# Reshaping a minibinder against a fungal hemerythrin-like protein

The target, a hemerythrin-like domain-containing protein from Polyporaceae: MSLDIIEILKTDEDNIHDLYIRWKAAQTTDKIAIGNTLMREMFVHGDAKSISVYNSFEYNLGLKKDADMNRKVHDQIKQYILEADRAQPGSQEYDSAIKRAVDIFLQHSQAEDQQLRQAEKKLSVEESDKLARAFLKARRNASTNQLSPKKEFVSVKTPLPQV

The starting minibinder, 90 residues long: MSKQIEKIKELIEKIKKALEKGDNVALEFFKMKLAHILNSKLQVKKTEEFKKLMEDALEFLEEEEKEAKEIELKQIIEELMKELEQIKAD

Predicted starting complex, target first:
Amino acid sequence: MSLDIIEILKTDEDNIHDLYIRWKAAQTTDKIAIGNTLMREMFVHGDAKSISVYNSFEYNLGLKKDADMNRKVHDQIKQYILEADRAQPGSQEYDSAIKRAVDIFLQHSQAEDQQLRQAEKKLSVEESDKLARAFLKARRNASTNQLSPKKEFVSVKTPLPQV
Amino acid sequence: MSKQIEKIKELIEKIKKALEKGDNVALEFFKMKLAHILNSKLQVKKTEEFKKLMEDALEFLEEEEKEAKEIELKQIIEELMKELEQIKAD
Repeated sequence: MSLDIIEILKTDEDNIHDLYIRWKAAQTTDKIAIGNTLMREMFVHGDAKSISVYNSFEYNLGLKKDADMNRKVHDQIKQYILEADRAQPGSQEYDSAIKRAVDIFLQHSQAEDQQLRQAEKKLSVEESDKLARAFLKARRNASTNQLSPKKEFVSVKTPLPQV
Repeated sequence: MSKQIEKIKELIEKIKKALEKGDNVALEFFKMKLAHILNSKLQVKKTEEFKKLMEDALEFLEEEEKEAKEIELKQIIEELMKELEQIKAD
């Protein structure tokens, strides 16, 4: 069965958007677990793209300028995630850093969609499937060693709050 | 509404095929998609057809060999069924 890289990226990005909606609505205790999950998911999504999608842009598709720009945007997102990681949950610094990271993430994902559709036109079904699988493997194997250890998360796959 | 039920049915069939083929990468993605349906505050109207579809999927997963391999998928489907039961019939 063939996987579609655009569909996979959109599914991941939609889950991050849903986590943000939950984060904004959450009470203080639940907000910590959702925020930790948001930080992790944005962090791993960017790293997975960098070694899969953006490597393909750079080395296989002649799109090095796009790859370089997209990596810089994810570096910027990471800096706000690290700022939130250093801040006290519930503080204004924490809330502002999370909001800023998500705003840039969502704006970037929307702007990137046109690049991805143009890149996909240069890919066979088999090449698109391989790229999708490379992204999923990179996502699974991504490290969050740059973040402080966290104990509280919510399920990305089942976003229902803990009772 | 039949469109969303049809999407879920197609997704379950893809999950079954990925399990049979041992395609763990595709299986992980299809589990993500099923979880996203739960995240979007399920818009599927309660129907006996949809409930039966979920029950059949759970029975399939309760076979010894499949249950041992896919406890996470079983948990996702059980949570979906719990959500449907909490929605009272109007």

The site comprised the target's N-terminus, the helix following it, a second helical stretch around R133 to R140, and a C-terminal loop. The binder faced it mainly with helix 2, assisted by helix 4. All structures and binding effects here came from computation, not experiment.

Each variant carried several binder substitutions and was compared with the reference, the best design up to that point. Its substitutions were kept only if it became the new reference.

## Helix 2 and its hydrophobic contacts

A26I with E72D was predicted to impair binding. A26 had nestled against target M1 and L3, while E72 had no consistent partner. The variant could not be placed reliably on the target, perhaps partly because branched isoleucine needs more room than alanine.

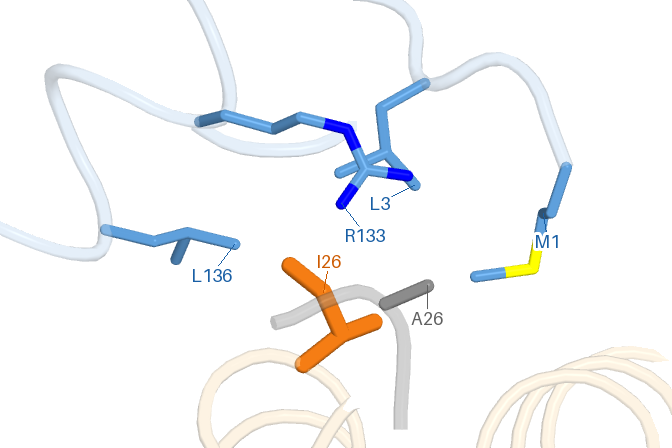
Binder A26I near target M1, L3, R133 and L136, with the old side chain gray, the new one orange and target residues blue. Only one of the repeated predictions is pictured each time, with dashes for its possible hydrogen bonds; the text goes by what most predictions agree on, which may be fewer bonds.

With L38Y, N39A and E83L, predicted affinity decreased. L38 had grazed target P159, N39 had rested against it, and E83 had lain against target L160. All the changes thus bordered the C-terminal loop, but with no dependable model of the complex, their effects could not be separated.

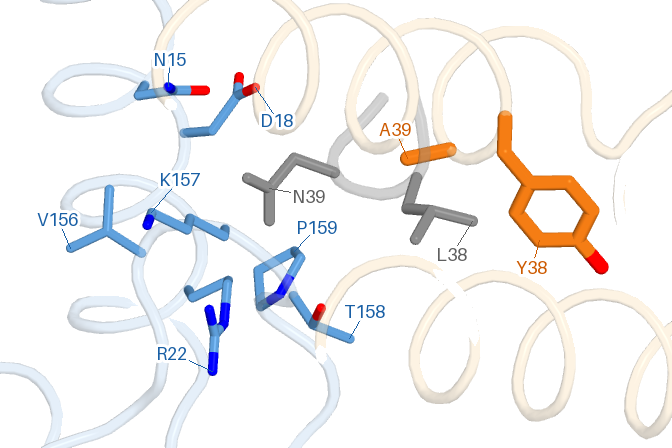
Binder N39A and L38Y, laid onto the earlier pose, near target N15, R22 and P159.

F29L, L38S and M81K made the binder less likely to bind, by the model. The F29 ring had covered target E7, I8 and T11, whereas L38 made little contact and M81 none that lasted. No clear binding mode emerged. Leucine is hydrophobic too, but may not replace a broad, flat ring.

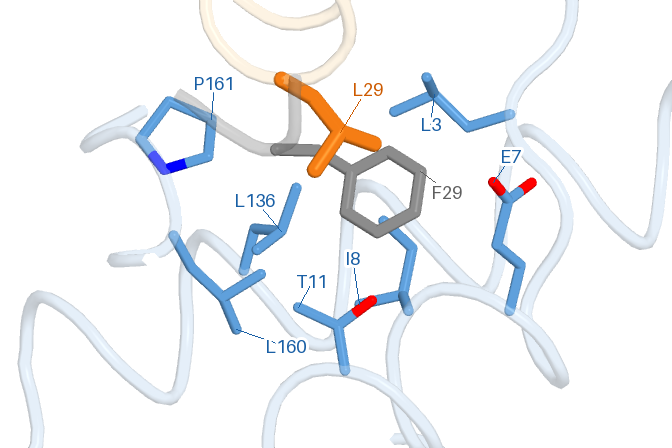
Binder F29L near target E7, I8, T11 and L136.

The pair A26M and M32W was expected to reduce affinity. A26 had adjoined target M1 and L3, and M32 had brushed target T11, D12, N15 and R139. Both replacements added bulk to the binding face, so crowding was plausible, though the variant's placement was too uncertain to confirm it.

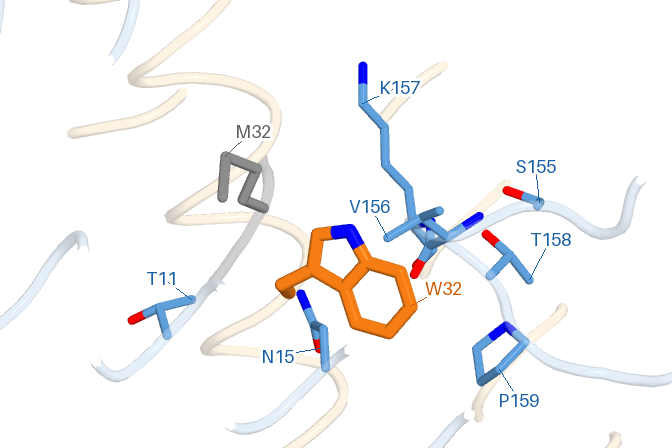
Binder M32W, laid onto the earlier pose, near target T11, N15 and T158.

## The edges of the interface

S2D, I5Y and Q86N were predicted to improve binding, and this variant became the reference. None of these positions held a steady target contact before or after, so direct contacts did not explain the gain. In the new reference, binder F29 also reached target L136, while H36 and N39 hydrogen-bonded to target D18 and R22, respectively.

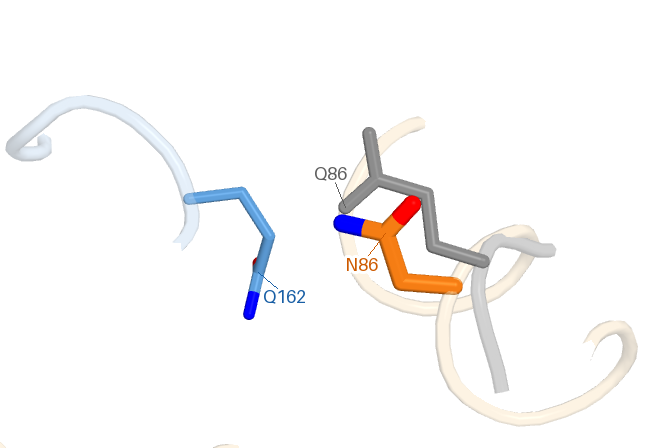
Binder Q86N near target Q162.

Predicted binding was reduced by F30Y with E72L. Tyrosine kept phenylalanine's contacts with target M1 and L3, while L72 gave up a glancing contact with target K157. The binder shifted, separating H36 from target D14 and breaking the hydrogen bond from N39 to target R22. Preserving local packing evidently did not guarantee the contacts farther along the helix.

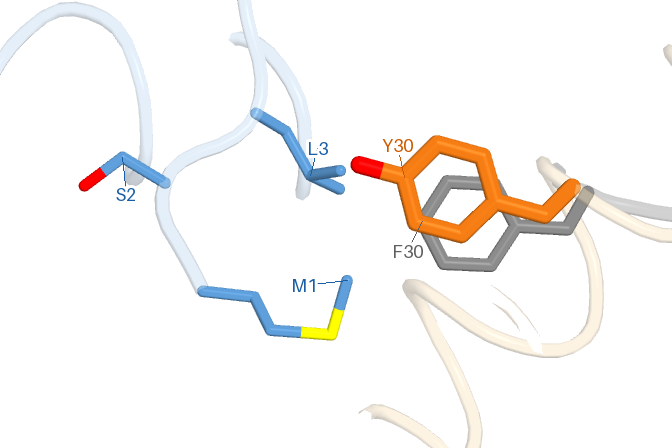
Binder F30Y near target M1, S2 and L3.

## Across the face of helix 2

For F29Y, H36K and I76Q, predicted affinity fell. Y29 hydrogen-bonded to target E7 and the D4 backbone and lay against target L3, I8 and P161, leaving T11 and L136. K36 exchanged histidine's hydrogen bonds with target N15 and D18 for one with T11, and Q76 lost isoleucine's contact with target K157.

The binder moved, gaining contacts with the target's tail but losing the N39 bond to target R22. The new polar groups may have favored a different, poorer fit.

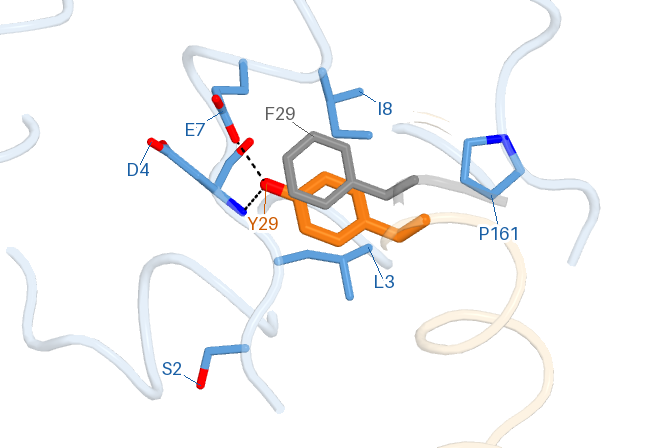
Binder F29Y, with the old binder laid onto the new pose, near target D4, E7, I8 and P161.

D23I, F29V and E79Y were predicted to impair binding severely, and no trustworthy complex was obtained. Isoleucine could not keep the D23 salt bridge to target R133, and valine offered much less surface than F29 had spread over target E7, I8, T11 and L136. E79 had no regular partner in this reference, making the first two changes likelier causes.

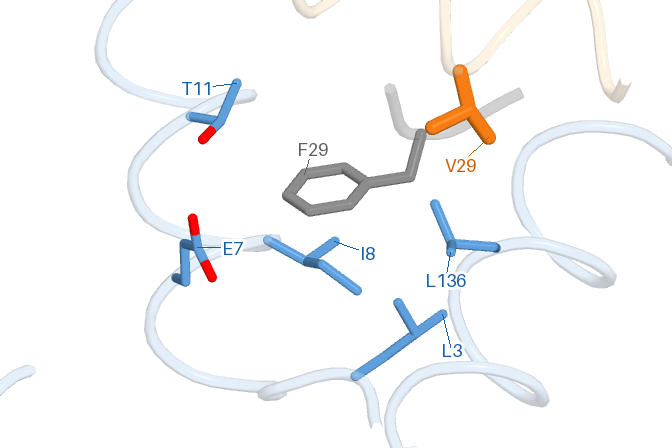
Binder F29V, laid onto the earlier pose, near target E7, I8, T11 and L136.

After A26G, F30T and E72Y, the binder was far less likely to bind, by the model. A26 and F30 had together covered target M1 and L3, while E72 only skimmed target K157. The variant found no convincing position. Glycine and threonine remove hydrophobic surface and suit helices poorly, either of which could have mattered.

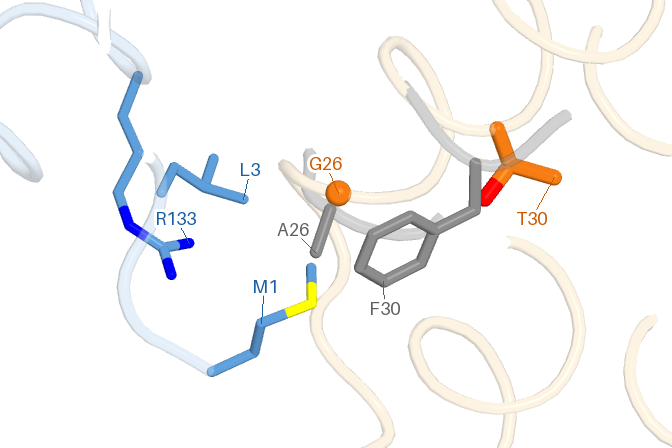
Binder A26G and F30T near target M1, L3 and R133.

E28N with K33R was expected to reduce affinity sharply. E28 had lightly touched target R140, and K33 had formed a salt bridge with target E7. Asparagine removed a negative charge near an arginine, while arginine kept lysine's charge in a larger, differently shaped group. Without a reliable complex, neither could be singled out.

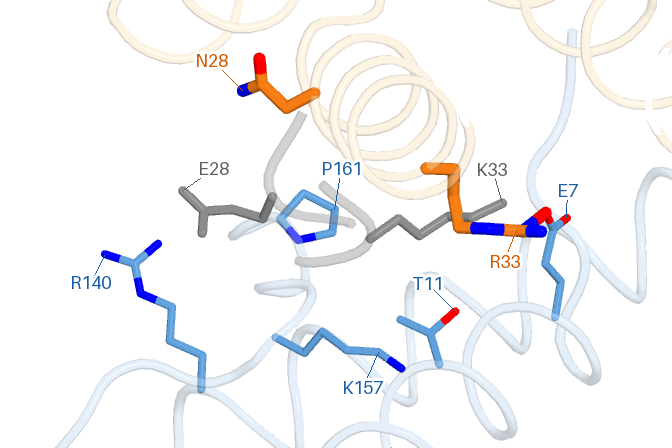
Binder K33R and E28N near target E7, T11 and R140.

## Helix 4 and the target's arginines

With E70D and L80I, predicted affinity increased greatly, and this variant became the reference. Neither position, one in a loop and one in helix 4, contacted the target consistently before or after. The binder nevertheless shifted, and E28 now formed salt bridges with target R139 and R140. Binder E72 and E79 also paired with R140 in this arrangement.

These gains apparently outweighed the approach of positive K31 to target R140 and the loss of the A26 contact with target L3 and the H36 hydrogen bond to target N15. The substitutions may have acted indirectly, through the binder's own packing.

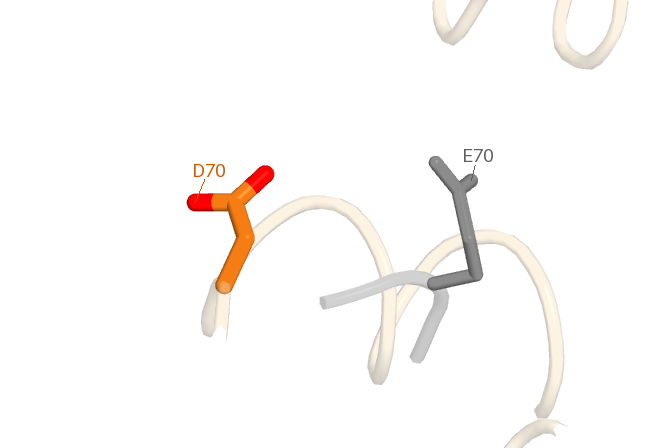
Binder E70D, with the old binder laid onto the new pose and no target residue close enough to draw.

E72D with I76G was predicted to impair binding. E72 had paired with target R140 and I76 had lain against it, but neither replacement stayed in contact. Binder L38 also left target S155. Aspartate preserved the charge but probably lacked the reach, and glycine had no side chain to support the arginine.

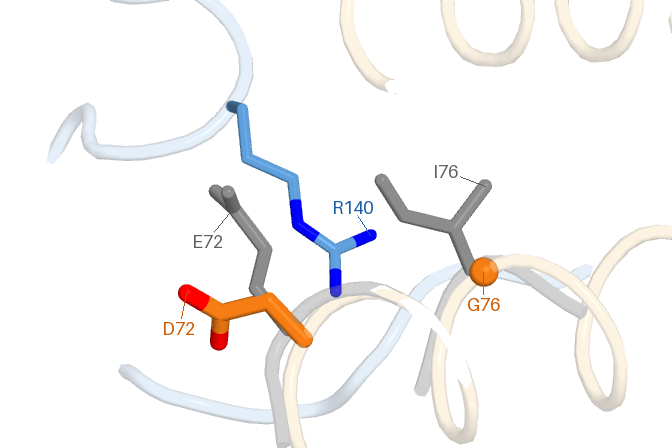
Binder E72D and I76G near target R140.

Predicted binding was greatly reduced by E28P with N86H. Proline lost the salt bridges to target R139 and R140, and may also have distorted helix 2. H86 settled against target L160, where asparagine had only grazed V156. That gain came with wider losses, as binder V25, E72 and E79 parted from target L136, R140 and V156, respectively.

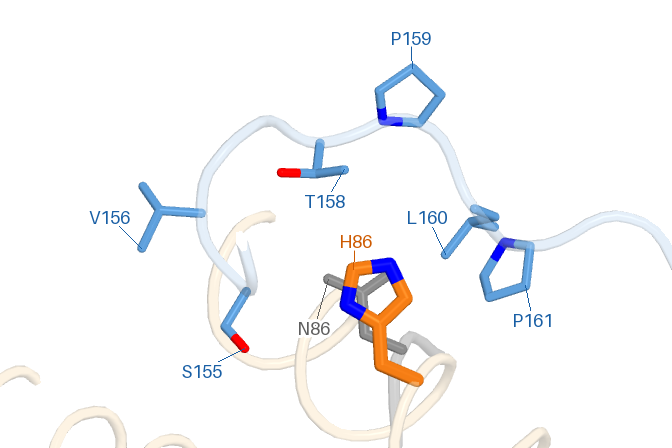
Binder N86H near target V156, P159 and L160.

## The middle of the site

K33V, A35Q and H36I were expected to reduce affinity substantially. V33 lost the salt bridge to target E7, and Q35, like alanine, made only marginal contact. I36 rested on target T11 and N15 but could not reproduce histidine's hydrogen bond to target D18. Binder F29, M32 and E79 lost contacts too. Hydrophobic side chains seemed a poor match for this acidic, polar stretch.

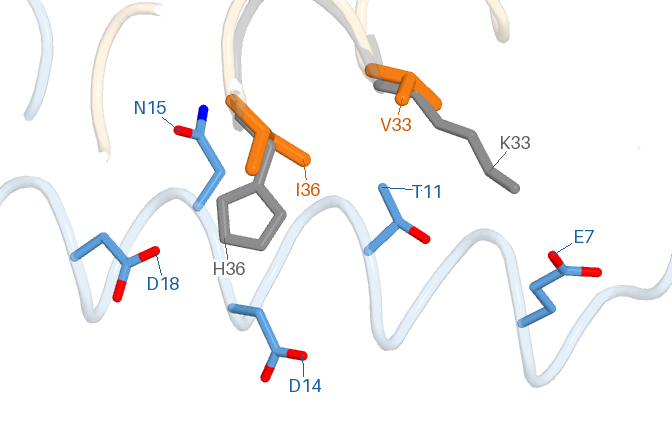
Binder H36I and K33V near target E7, T11, N15 and D18.

With F29A and E72W, predicted affinity decreased. A29 touched only target L3, abandoning the ring's patch on E7, I8, T11 and L136. W72 lay against target R140 in place of a salt bridge, and binder Q75 gained a hydrogen bond to that arginine. These apparently did not compensate, and binder E28, I76 and E79 also lost contacts with target R139, R140 and V156, respectively.

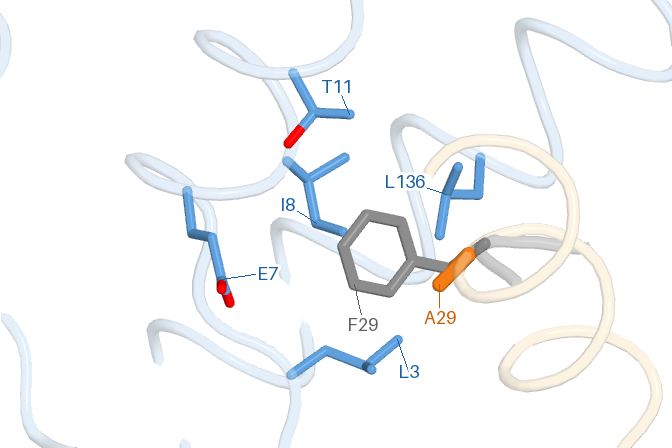
Binder F29A near target L3, E7, I8, T11 and L136.

E28V, F30I and K33V left the binder much less likely to bind, by the model, with no well-defined complex. The valines removed the charges that had paired with target R139, R140 and E7, and isoleucine replaced the ring touching target M1. Three β-branched residues close together may also have weakened helix 2.

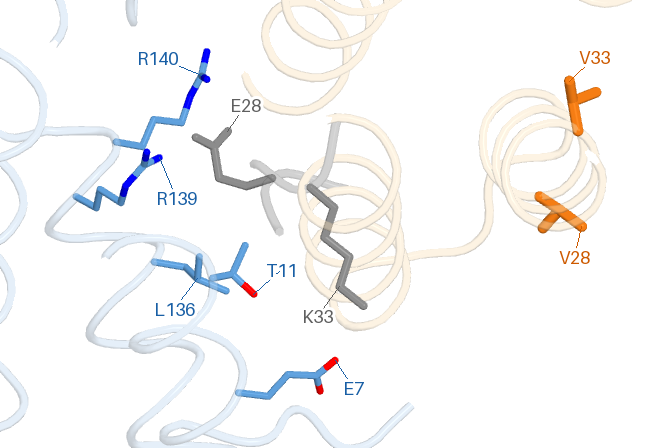
Binder E28V and K33V, laid onto the earlier pose, near target E7, R139 and R140.

## Along the target's C-terminal loop

N39R, E79W and E83M were predicted to impair binding strongly. R39 stayed against target L19 and gained a salt bridge to target E41, but lost asparagine's hydrogen bonds to target N15 and R22. W79 gave up glutamate's contacts with target R140, V156 and P159, and M83 could not keep the hydrogen bond to the target V156 backbone. Binder E28, L38 and I76 also lost contacts. The new ion pair seemed poor payment for this network.

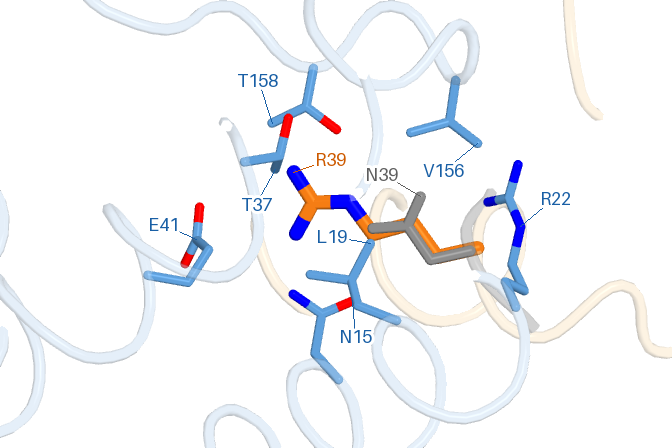
Binder N39R near target N15, L19, R22 and E41.

For S40T, E83R and N86Q, predicted binding was reduced. Positions 40 and 86 remained marginal, near target D18 and V156. R83 merely brushed target S155, losing the bond to the V156 backbone, probably because arginine cannot accept a hydrogen bond as glutamate does. The binder gained backbone hydrogen bonds to target N15, but E28, F29 and L38 lost target R139, L136 and S155, respectively.

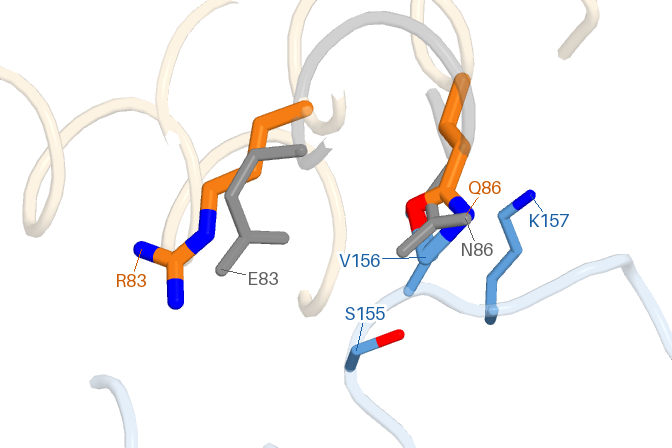
Binder N86Q and E83R near target S155, V156 and K157.

## What the target wants from a binder

The best design carried S2D, I5Y, E70D, L80I and Q86N. It had a confidently modelled interface and far better predicted binding than the start.

Its sequence: MDKQYEKIKELIEKIKKALEKGDNVALEFFKMKLAHILNSKLQVKKTEEFKKLMEDALEFLEEEEKEAKDIELKQIIEEIMKELENIKAD

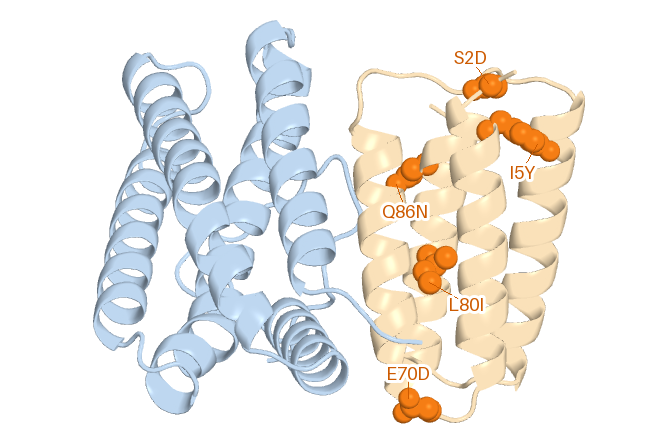
The final complex, with the target pale blue, the binder pale orange and side chains that differ from the start as orange spheres.

Because substitutions always came in groups, preferences at single positions remained inferences. The predictions favored a hydrophobic center on helix 2: phenylalanine at 29 over target I8, T11 and L136, flanked by V25 and M32, with F30 against target M1 and alanine at 26.

Around it, they favored matched charges and hydrogen bonds. Binder D23 paired with target R133, and K33 with target E7. Glutamates at 28, 72 and 79 surrounded target R140, supported by I76, with E28 also reaching R139. Binder H36 bonded to target D18, N39 to target N15 and R22, and E83 to the target V156 backbone.

The predictions argued against shrinking or hydroxylating F29, adding bulk at 26 and 32, putting glycine or proline in the contacting helices, and trading polar partners for hydrophobic residues. Even charge-preserving swaps appeared in poorer variants. Both predicted gains came from positions without steady target contacts, favoring designs that keep the contacting side chains and vary the scaffold around them.